A flat or gently curved protein surface offers a binder little to hold, and one that mixes oily side chains with acids poses a further problem: the binder has to cover the hydrophobic parts without stranding a charged group away from water or a partner. The site studied here, on a YegJ family protein from Prosthecobacter sp., presented such a mixture across its strands, helices and loops. The binder was a 113-residue nanobody, numbered sequentially along its chain rather than by an antibody scheme. Every structure and outcome below came from computer prediction, and none was measured at the bench.

Target sequence: MRFAVLLVCLTCLNSCGRSKSDSVVKREGNPDYVRVGGESEEKMNEAIAQSRKEIGTFIEALANPKPSYTHLSVKKPFPYQDGDLTAHEHIWLTEVSFKDGKFYGRVGSDPVDVKDLKLGDEVELAKEEASDWMIIDEGFLIGGYTILALRDAMPPDEQKEFDEQFPYKTRAK

Starting nanobody: QVQLQESGGGLVQPGGSLRLSCAASGTRIRFRNMGWYRQAPGKERELVASILFPGFRKYAESVEGRFTISRDNVKNTLYLQMNSLKPEDTAMYYCRDITSGSWGQGTQVTVSS

Structure prediction before any mutation:
Amino acid sequence: MRFAVLLVCLTCLNSCGRSKSDSVVKREGNPDYVRVGGESEEKMNEAIAQSRKEIGTFIEALANPKPSYTHLSVKKPFPYQDGDLTAHEHIWLTEVSFKDGKFYGRVGSDPVDVKDLKLGDEVELAKEEASDWMIIDEGFLIGGYTILALRDAMPPDEQKEFDEQFPYKTRAK
Amino acid sequence: QVQLQESGGGLVQPGGSLRLSCAASGTRIRFRNMGWYRQAPGKERELVASILFPGFRKYAESVEGRFTISRDNVKNTLYLQMNSLKPEDTAMYYCRDITSGSWGQGTQVTVSS
Repeated sequence: MRFAVLLVCLTCLNSCGRSKSDSVVKREGNPDYVRVGGESEEKMNEAIAQSRKEIGTFIEALANPKPSYTHLSVKKPFPYQDGDLTAHEHIWLTEVSFKDGKFYGRVGSDPVDVKDLKLGDEVELAKEEASDWMIIDEGFLIGGYTILALRDAMPPDEQKEFDEQFPYKTRAK
Repeated sequence: QVQLQESGGGLVQPGGSLRLSCAASGTRIRFRNMGWYRQAPGKERELVASILFPGFRKYAESVEGRFTISRDNVKNTLYLQMNSLKPEDTAMYYCRDITSGSWGQGTQVTVSS
């Protein structure tokens, strides 16, 4: 099942073929890449929307980093062909900077579906194209809305595994 | 209990390549911070490369551009591809689960003509 923008699904769902997906997609055999559908797709799209609403927090952090920040990353959707459809592989970037409405960074993990892209490649994206962002502050995750949505979409036993293994704190008390 | 088992070390000539593997059991490495360390005779153990969730890689200056850390979450295995090896890369190489602090037992890499 392909994940689709909700508005496109309401008007062209079955007549236009499968729409492009902004959702995180797990490749079979690589658990860093998850396909999401139904209610989980809506929650993933809500997470992407929330990340875009709060992107100013990330831009401010890049401009005025606190000494306690250890990692700042933005997530970019990369298009690829999946049969007759354009799909997206969402990849976190490292070494991120922001200038003139654009993020610049390096591909932070090995691409799976995007064949012309390699780990460490320099890439750019417009601010509006970002699908998530994250800041690690004293071990706490700030942002990462799609990470948390993905966790919430997992079965309970996988959620427990995620919570035990995830290296960053997800809540302040 | 986390168990880490390294393999792929050996003797290689200068300029050669090796690929180290670290098979993990007792935990999934998917969400963990992982790394490769090395210890040459008479020296302290040093970080060579790390991969931090969700994919932040960091390298020692001495290996940048020559070594590549990666992981296969299905096989639950961490890799270190080592190219353009030099005699100063000779060391015992250790896999580490940085999140838990666990170490593997090490694999020897010797670069000699």

In the starting model, the nanobody's CDR1 loop lay against target D32, F162, Q165 and P167. In CDR2, F53 rested on target I147, F166 and Y168, P54 on target W92 and M134, and F56 on target H71, S73 and T94. All mutations were in the nanobody, and each mutant was compared with the current lead, at first the starting design.

The first mutation was R30→A in CDR1, where the arginine had packed against target D32 and formed a salt bridge with it. Predicted affinity increased, and the mutant became the current lead. The alanine touched target P31, and the nanobody shifted so that its T27 hydrogen-bonded to target Q165 and its R32 to that residue's backbone. An exposed salt bridge often gains little over solvation by water, and removing the long side chain may have let the loop settle more favorably.

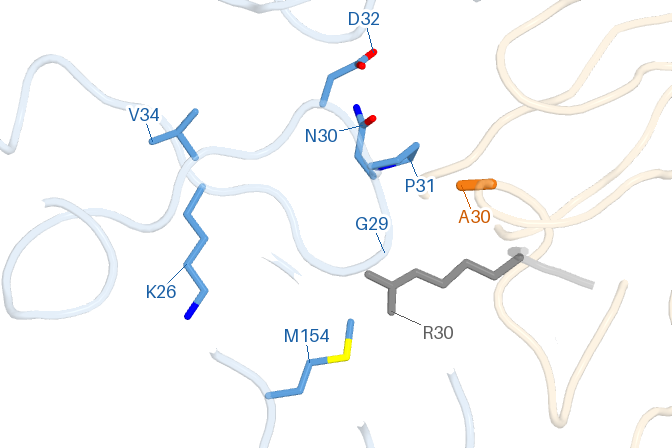
R30→A near target P31 and D32, with the old side chain in gray, the new one in orange and target residues in blue. Here and below, any dashes link polar atoms that lie close in one sampled model; only those that persist from model to model count as bonds in the text.

R57→Q replaced a CDR2 arginine that had lain against target L119. This mutant was expected to be a weaker binder and was set aside. The glutamine kept L119 and added a hydrogen bond to target D110, but the pose moved, separating binder A30 and F31 from target P31 and binder F53 from target M134. The lost packing may have outweighed the new bond.

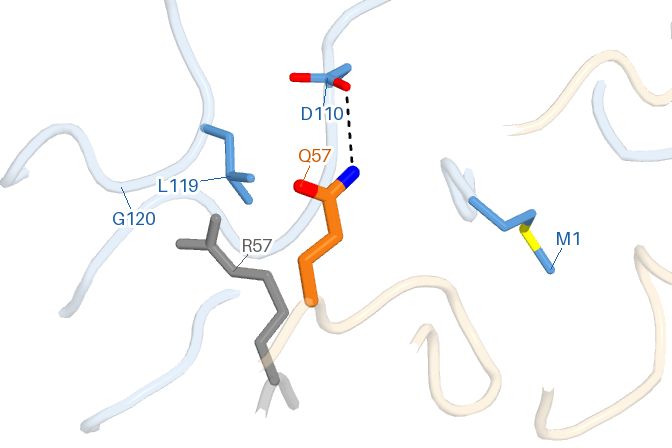
R57→Q beside target D110 and L119.

R28→T + R57→Q altered both loops. In the current lead, R28 of CDR1 only grazed target Q165, while R57 rested on target L119. The pair was predicted to be strongly deleterious, and no reliable placement of the nanobody emerged. Since R57→Q alone had done less harm, R28→T apparently added to the damage, although the arginine's faint contact did not explain why.

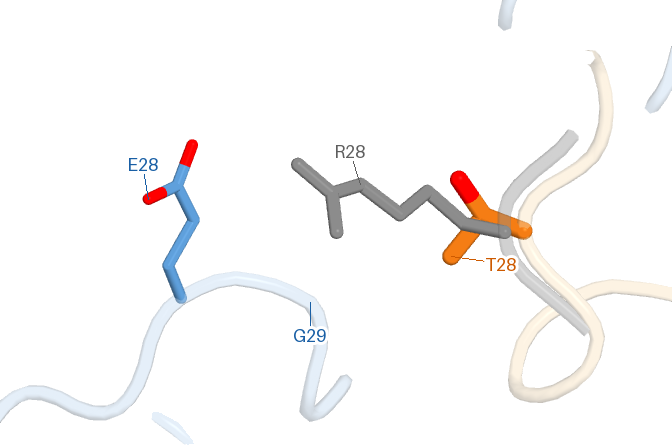
R28→T overlaid on the earlier design's pose, with target E28 and G29.

G55→L + R57→Q changed CDR2 alone, where G55 had barely reached target T94 and G108, and R57 had contacted target L119. The combination was expected to enhance affinity, and both mutations were carried forward. L55 packed on target S109. Q57 lay across target S109, D110 and L119, hydrogen-bonding to both the side chain and backbone of D110, while its own backbone bonded to that of target G108. In the shifted pose, binder F31 also reached target M154 and E161, and binder R28 formed salt bridges with target E158 and E161. The glutamine had been unfavorable by itself, so G55→L made the difference in its company, perhaps by replacing a flexible glycine and holding the loop where the backbones could pair.

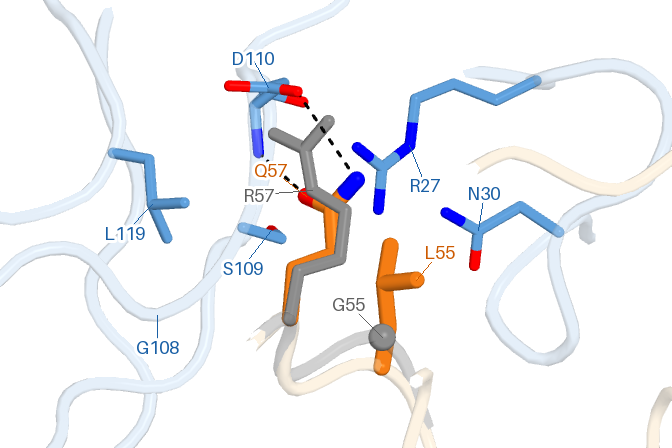
G55→L + R57→Q near target G108, S109, D110 and L119, with the old binder overlaid on the new pose.

In R28→T + P54→A, the CDR1 arginine being replaced had paired with target E158 and E161 and made a backbone hydrogen bond to target Q165. The CDR2 proline had sat against target W92, M134 and I147. Predicted affinity fell sharply, and the model could not place the nanobody with confidence. Losing the charge, the proline's packing or its restraint on the backbone could each have contributed, and this mutant did not separate them.

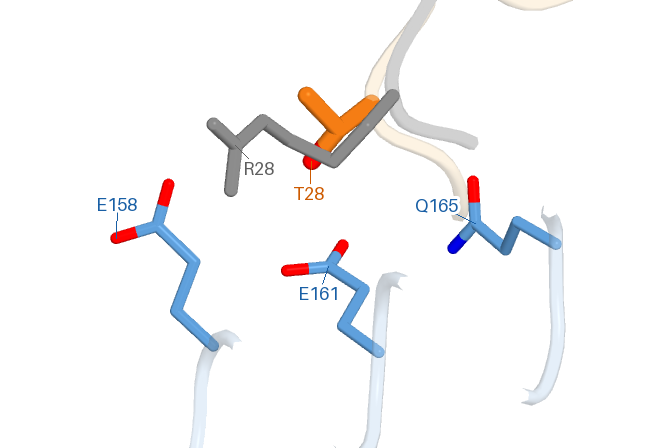
R28→T overlaid on the earlier design's pose, with target E158, E161 and Q165.

R28→T + I29→V paired the same replacement of the salt-bridging arginine with a trim of its CDR1 neighbor, which had no persistent contact with the target. The mutant was expected to reduce affinity, so the current lead stayed. T28 hydrogen-bonded to target E161 and kept the backbone bond to target Q165, while V29 remained clear of the interface. A neutral hydroxyl was probably a poor substitute for a positive charge between the glutamates.

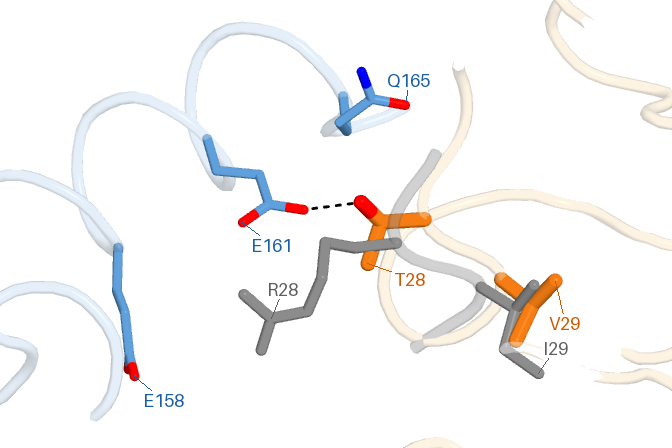
R28→T + I29→V near target E158, E161 and Q165.

T99→V exchanged a hydroxyl for a methyl group in CDR3, where the threonine had packed on target P167. The change was predicted to be deleterious. Valine, almost identical in shape, packed on the same proline, so the contacts offered no explanation. The hydroxyl may have mattered for solvation or for the loop's own conformation.

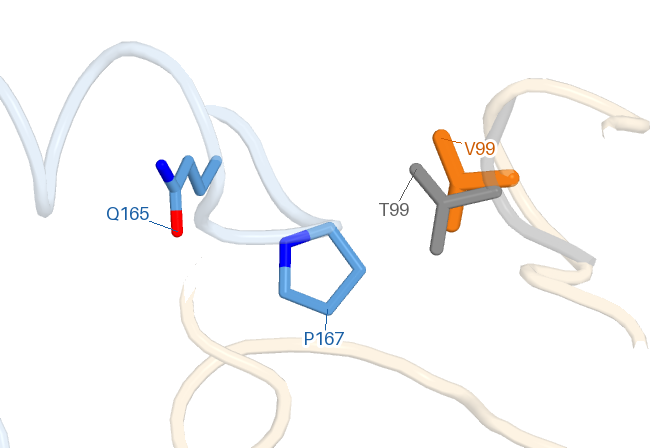
T99→V beside target Q165 and P167.

R28→T + T99→V replaced both the arginine facing target E158 and E161 and the threonine on target P167. The result was expected to be a much weaker binder, with no dependable bound arrangement. The drop exceeded that for T99→V alone, which again pointed to a cost for replacing R28.

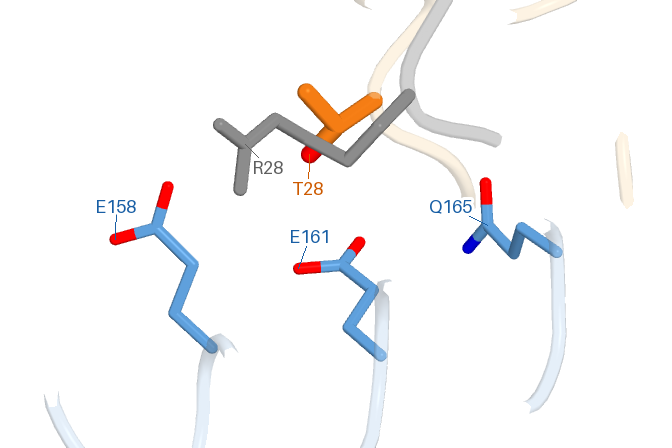
R28→T overlaid on the earlier design's pose, among target E158, E161 and Q165.

F31→L + P54→F shrank one hydrophobic side chain and enlarged another. F31 in CDR1 had spanned target M154, E161, F162 and Q165, and P54 had fitted against target W92, M134 and I147. Predicted affinity decreased steeply. The nanobody shifted, leaving L31 on target E161 alone and F54 on target L150, and the hydrogen bonds from binder T27, R28 and R32 to target Q165 disappeared. Binder L55 found target W92 and F166, evidently without compensating. Leucine may have been too small for its place or phenylalanine too large for the proline's, but neither was tested separately.

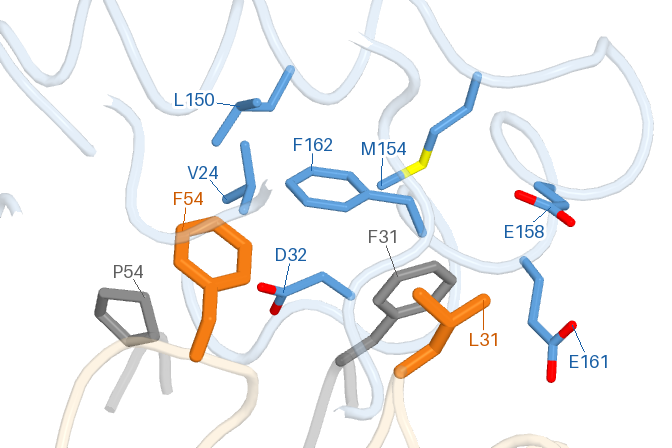
F31→L + P54→F with target L150, M154, E161 and F162.

R28→T was then made by itself, at the arginine that bridged target E158 and E161 and bonded through its backbone to target Q165. It was expected to reduce affinity greatly. The pose shifted, and although threonine hydrogen-bonded to E161 and retained the bond to Q165, the salt bridges were gone. This isolated the value of R28 and suggested that its charge and reach suited the acidic helix. The contacts did not reveal why the loss had been milder alongside I29→V.

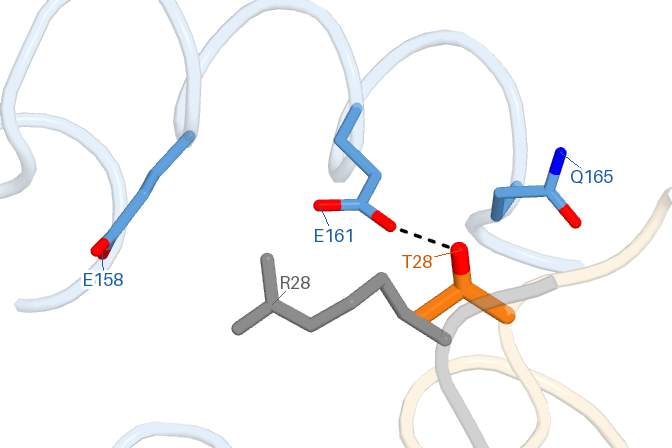
R28→T facing target E158, E161 and Q165.

N33→M + P54→Q replaced a CDR1 asparagine that had touched target P167 and the proline on target W92, M134 and I147. Together they were predicted to be highly deleterious, and the complex had no well-defined pose. Alanine, phenylalanine and glutamine at position 54 had now all appeared in much poorer mutants. That was consistent with a need for proline's compact, rigid ring, but a second mutation had been present each time.

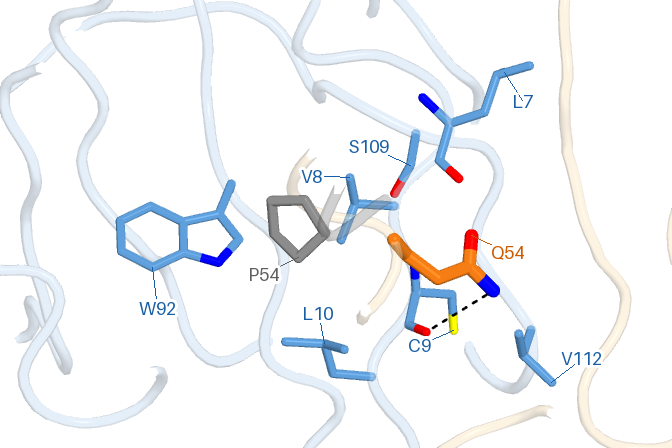
P54→Q with target W92, S109 and V112 among the surrounding residues.

F56→I removed a CDR2 aromatic ring that had covered target H71, S73, W92, T94 and M134. A much weaker binder was expected, and the prediction no longer settled on a trustworthy pose. Isoleucine is also hydrophobic, so the likely requirement was shape: a broad, flat ring can lie across neighboring strands in a way that a short, branched side chain cannot.

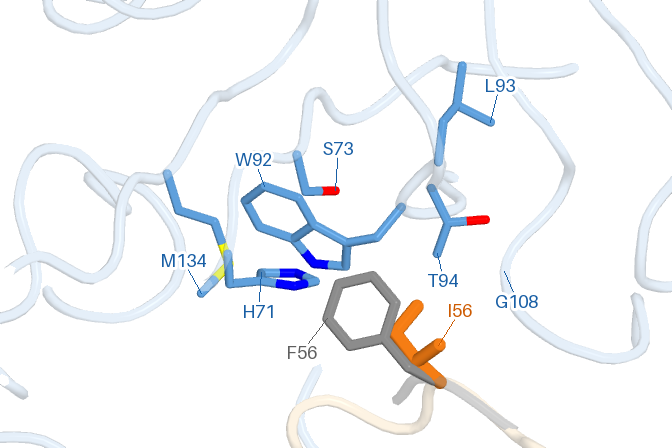
F56→I overlaid on the earlier design's pose, with target H71, S73, W92, T94 and M134.

N33→K put a lysine where the asparagine had met target P167. Predicted affinity dropped by a large margin, again without a credible pose from which to read contacts. Lysine and the methionine tried earlier are both longer than asparagine and lack its amide, so the position may have had little room, or the amide may have supported the loop.

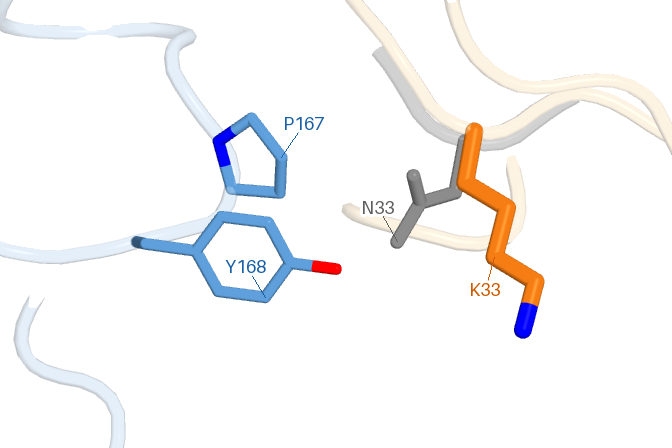
N33→K overlaid on the earlier design's pose, beside target P167 and Y168.

L55→N + Y59→H changed two CDR2 residues, the leucine on target S109 and the tyrosine on target L119. The pair was predicted to be beneficial and became the current lead. N55 still packed on S109, whereas H59 only brushed L119. Binder P54 lost target M134, and Q57 lost its packing and side-chain bond with target D110 while keeping the bonds to the target backbone. The contacts therefore did not account for the gain, and neither mutation could be credited alone. Asparagine may have suited a turn that originally held glycine, but that remained conjecture.

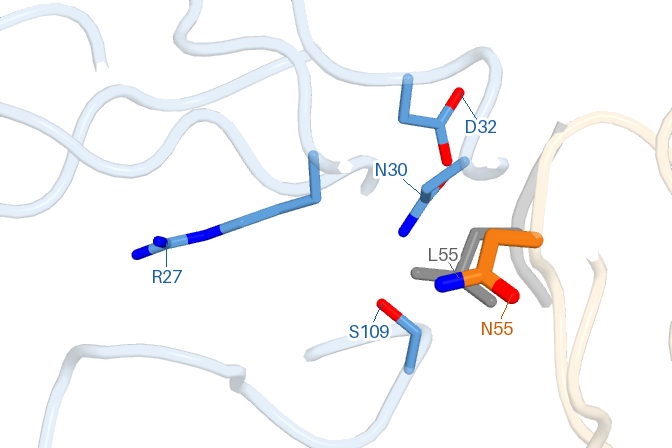
L55→N with target R27, N30, D32 and S109.

A30→R restored the original CDR1 arginine in place of an alanine that now made only glancing contact with target G29 and P31. The reversion was expected to reduce affinity and was not kept. R30 formed a salt bridge with target E158, and binder P54 regained target M134, but the arginine also came close to the positive charge of target K26. Repulsion may have contributed here. More generally, alanine had outranked arginine in two backgrounds despite a salt bridge in each, suggesting that a small, neutral residue fitted better.

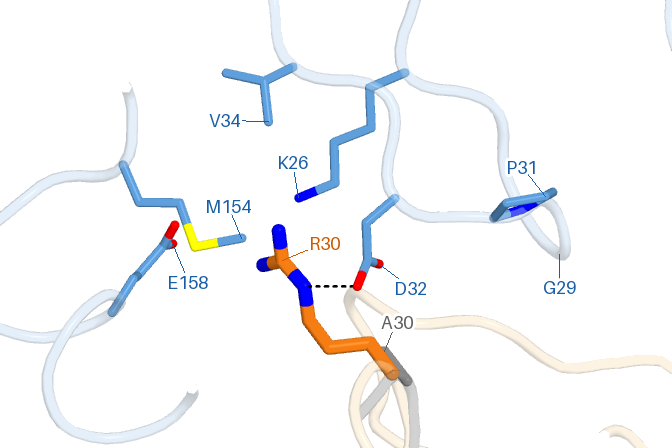
A30→R among target K26, P31, D32 and E158.

The best design overall was the lead produced by L55→N + Y59→H. It differed from the start by R30→A + G55→N + R57→Q + Y59→H, had a confidently modelled interface and was expected to be a much stronger binder.

Final nanobody: QVQLQESGGGLVQPGGSLRLSCAASGTRIAFRNMGWYRQAPGKERELVASILFPNFQKHAESVEGRFTISRDNVKNTLYLQMNSLKPEDTAMYYCRDITSGSWGQGTQVTVSS

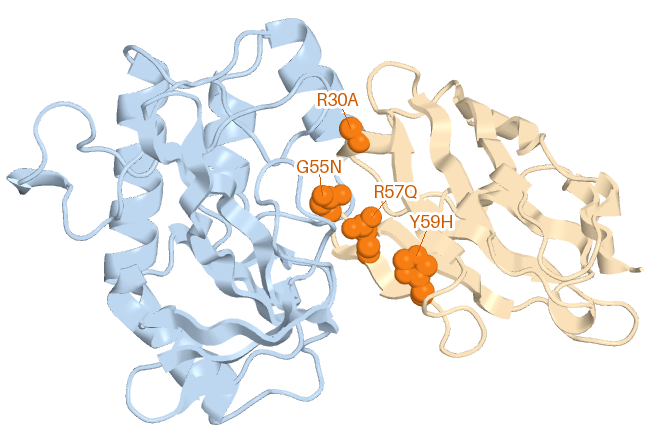
The final complex, with the target in pale blue, the nanobody in pale orange and side chains that differ from the start as orange spheres.

The predictions favored a binder that covered this target's hydrophobic surface with rings and placed its charge selectively. Single mutations gave the clearest support to the aromatic F56 over the strands around target W92, the long, positive R28 at target E158 and E161, and the small, polar N33 and T99 beside target P167. Binder F31 on target M154 and F162 and binder P54 on target W92 also appeared worth keeping, though they were changed only in pairs. Binder F53, spread over target I147, F162, F166 and Y168, looked central but was never varied. Along target G108 to D110, the preferred arrangement was Q57 bonding to the target backbone, with a residue other than glycine at binder position 55, and the best version combined N55 with H59.

The predictions disfavored arginine at binder position 30, threonine at 28, lysine at 33, and branched aliphatic replacements for F56 or T99. They also cautioned against judging a mutation by one new bond, since an added salt bridge or hydrogen bond could accompany a loss of predicted affinity.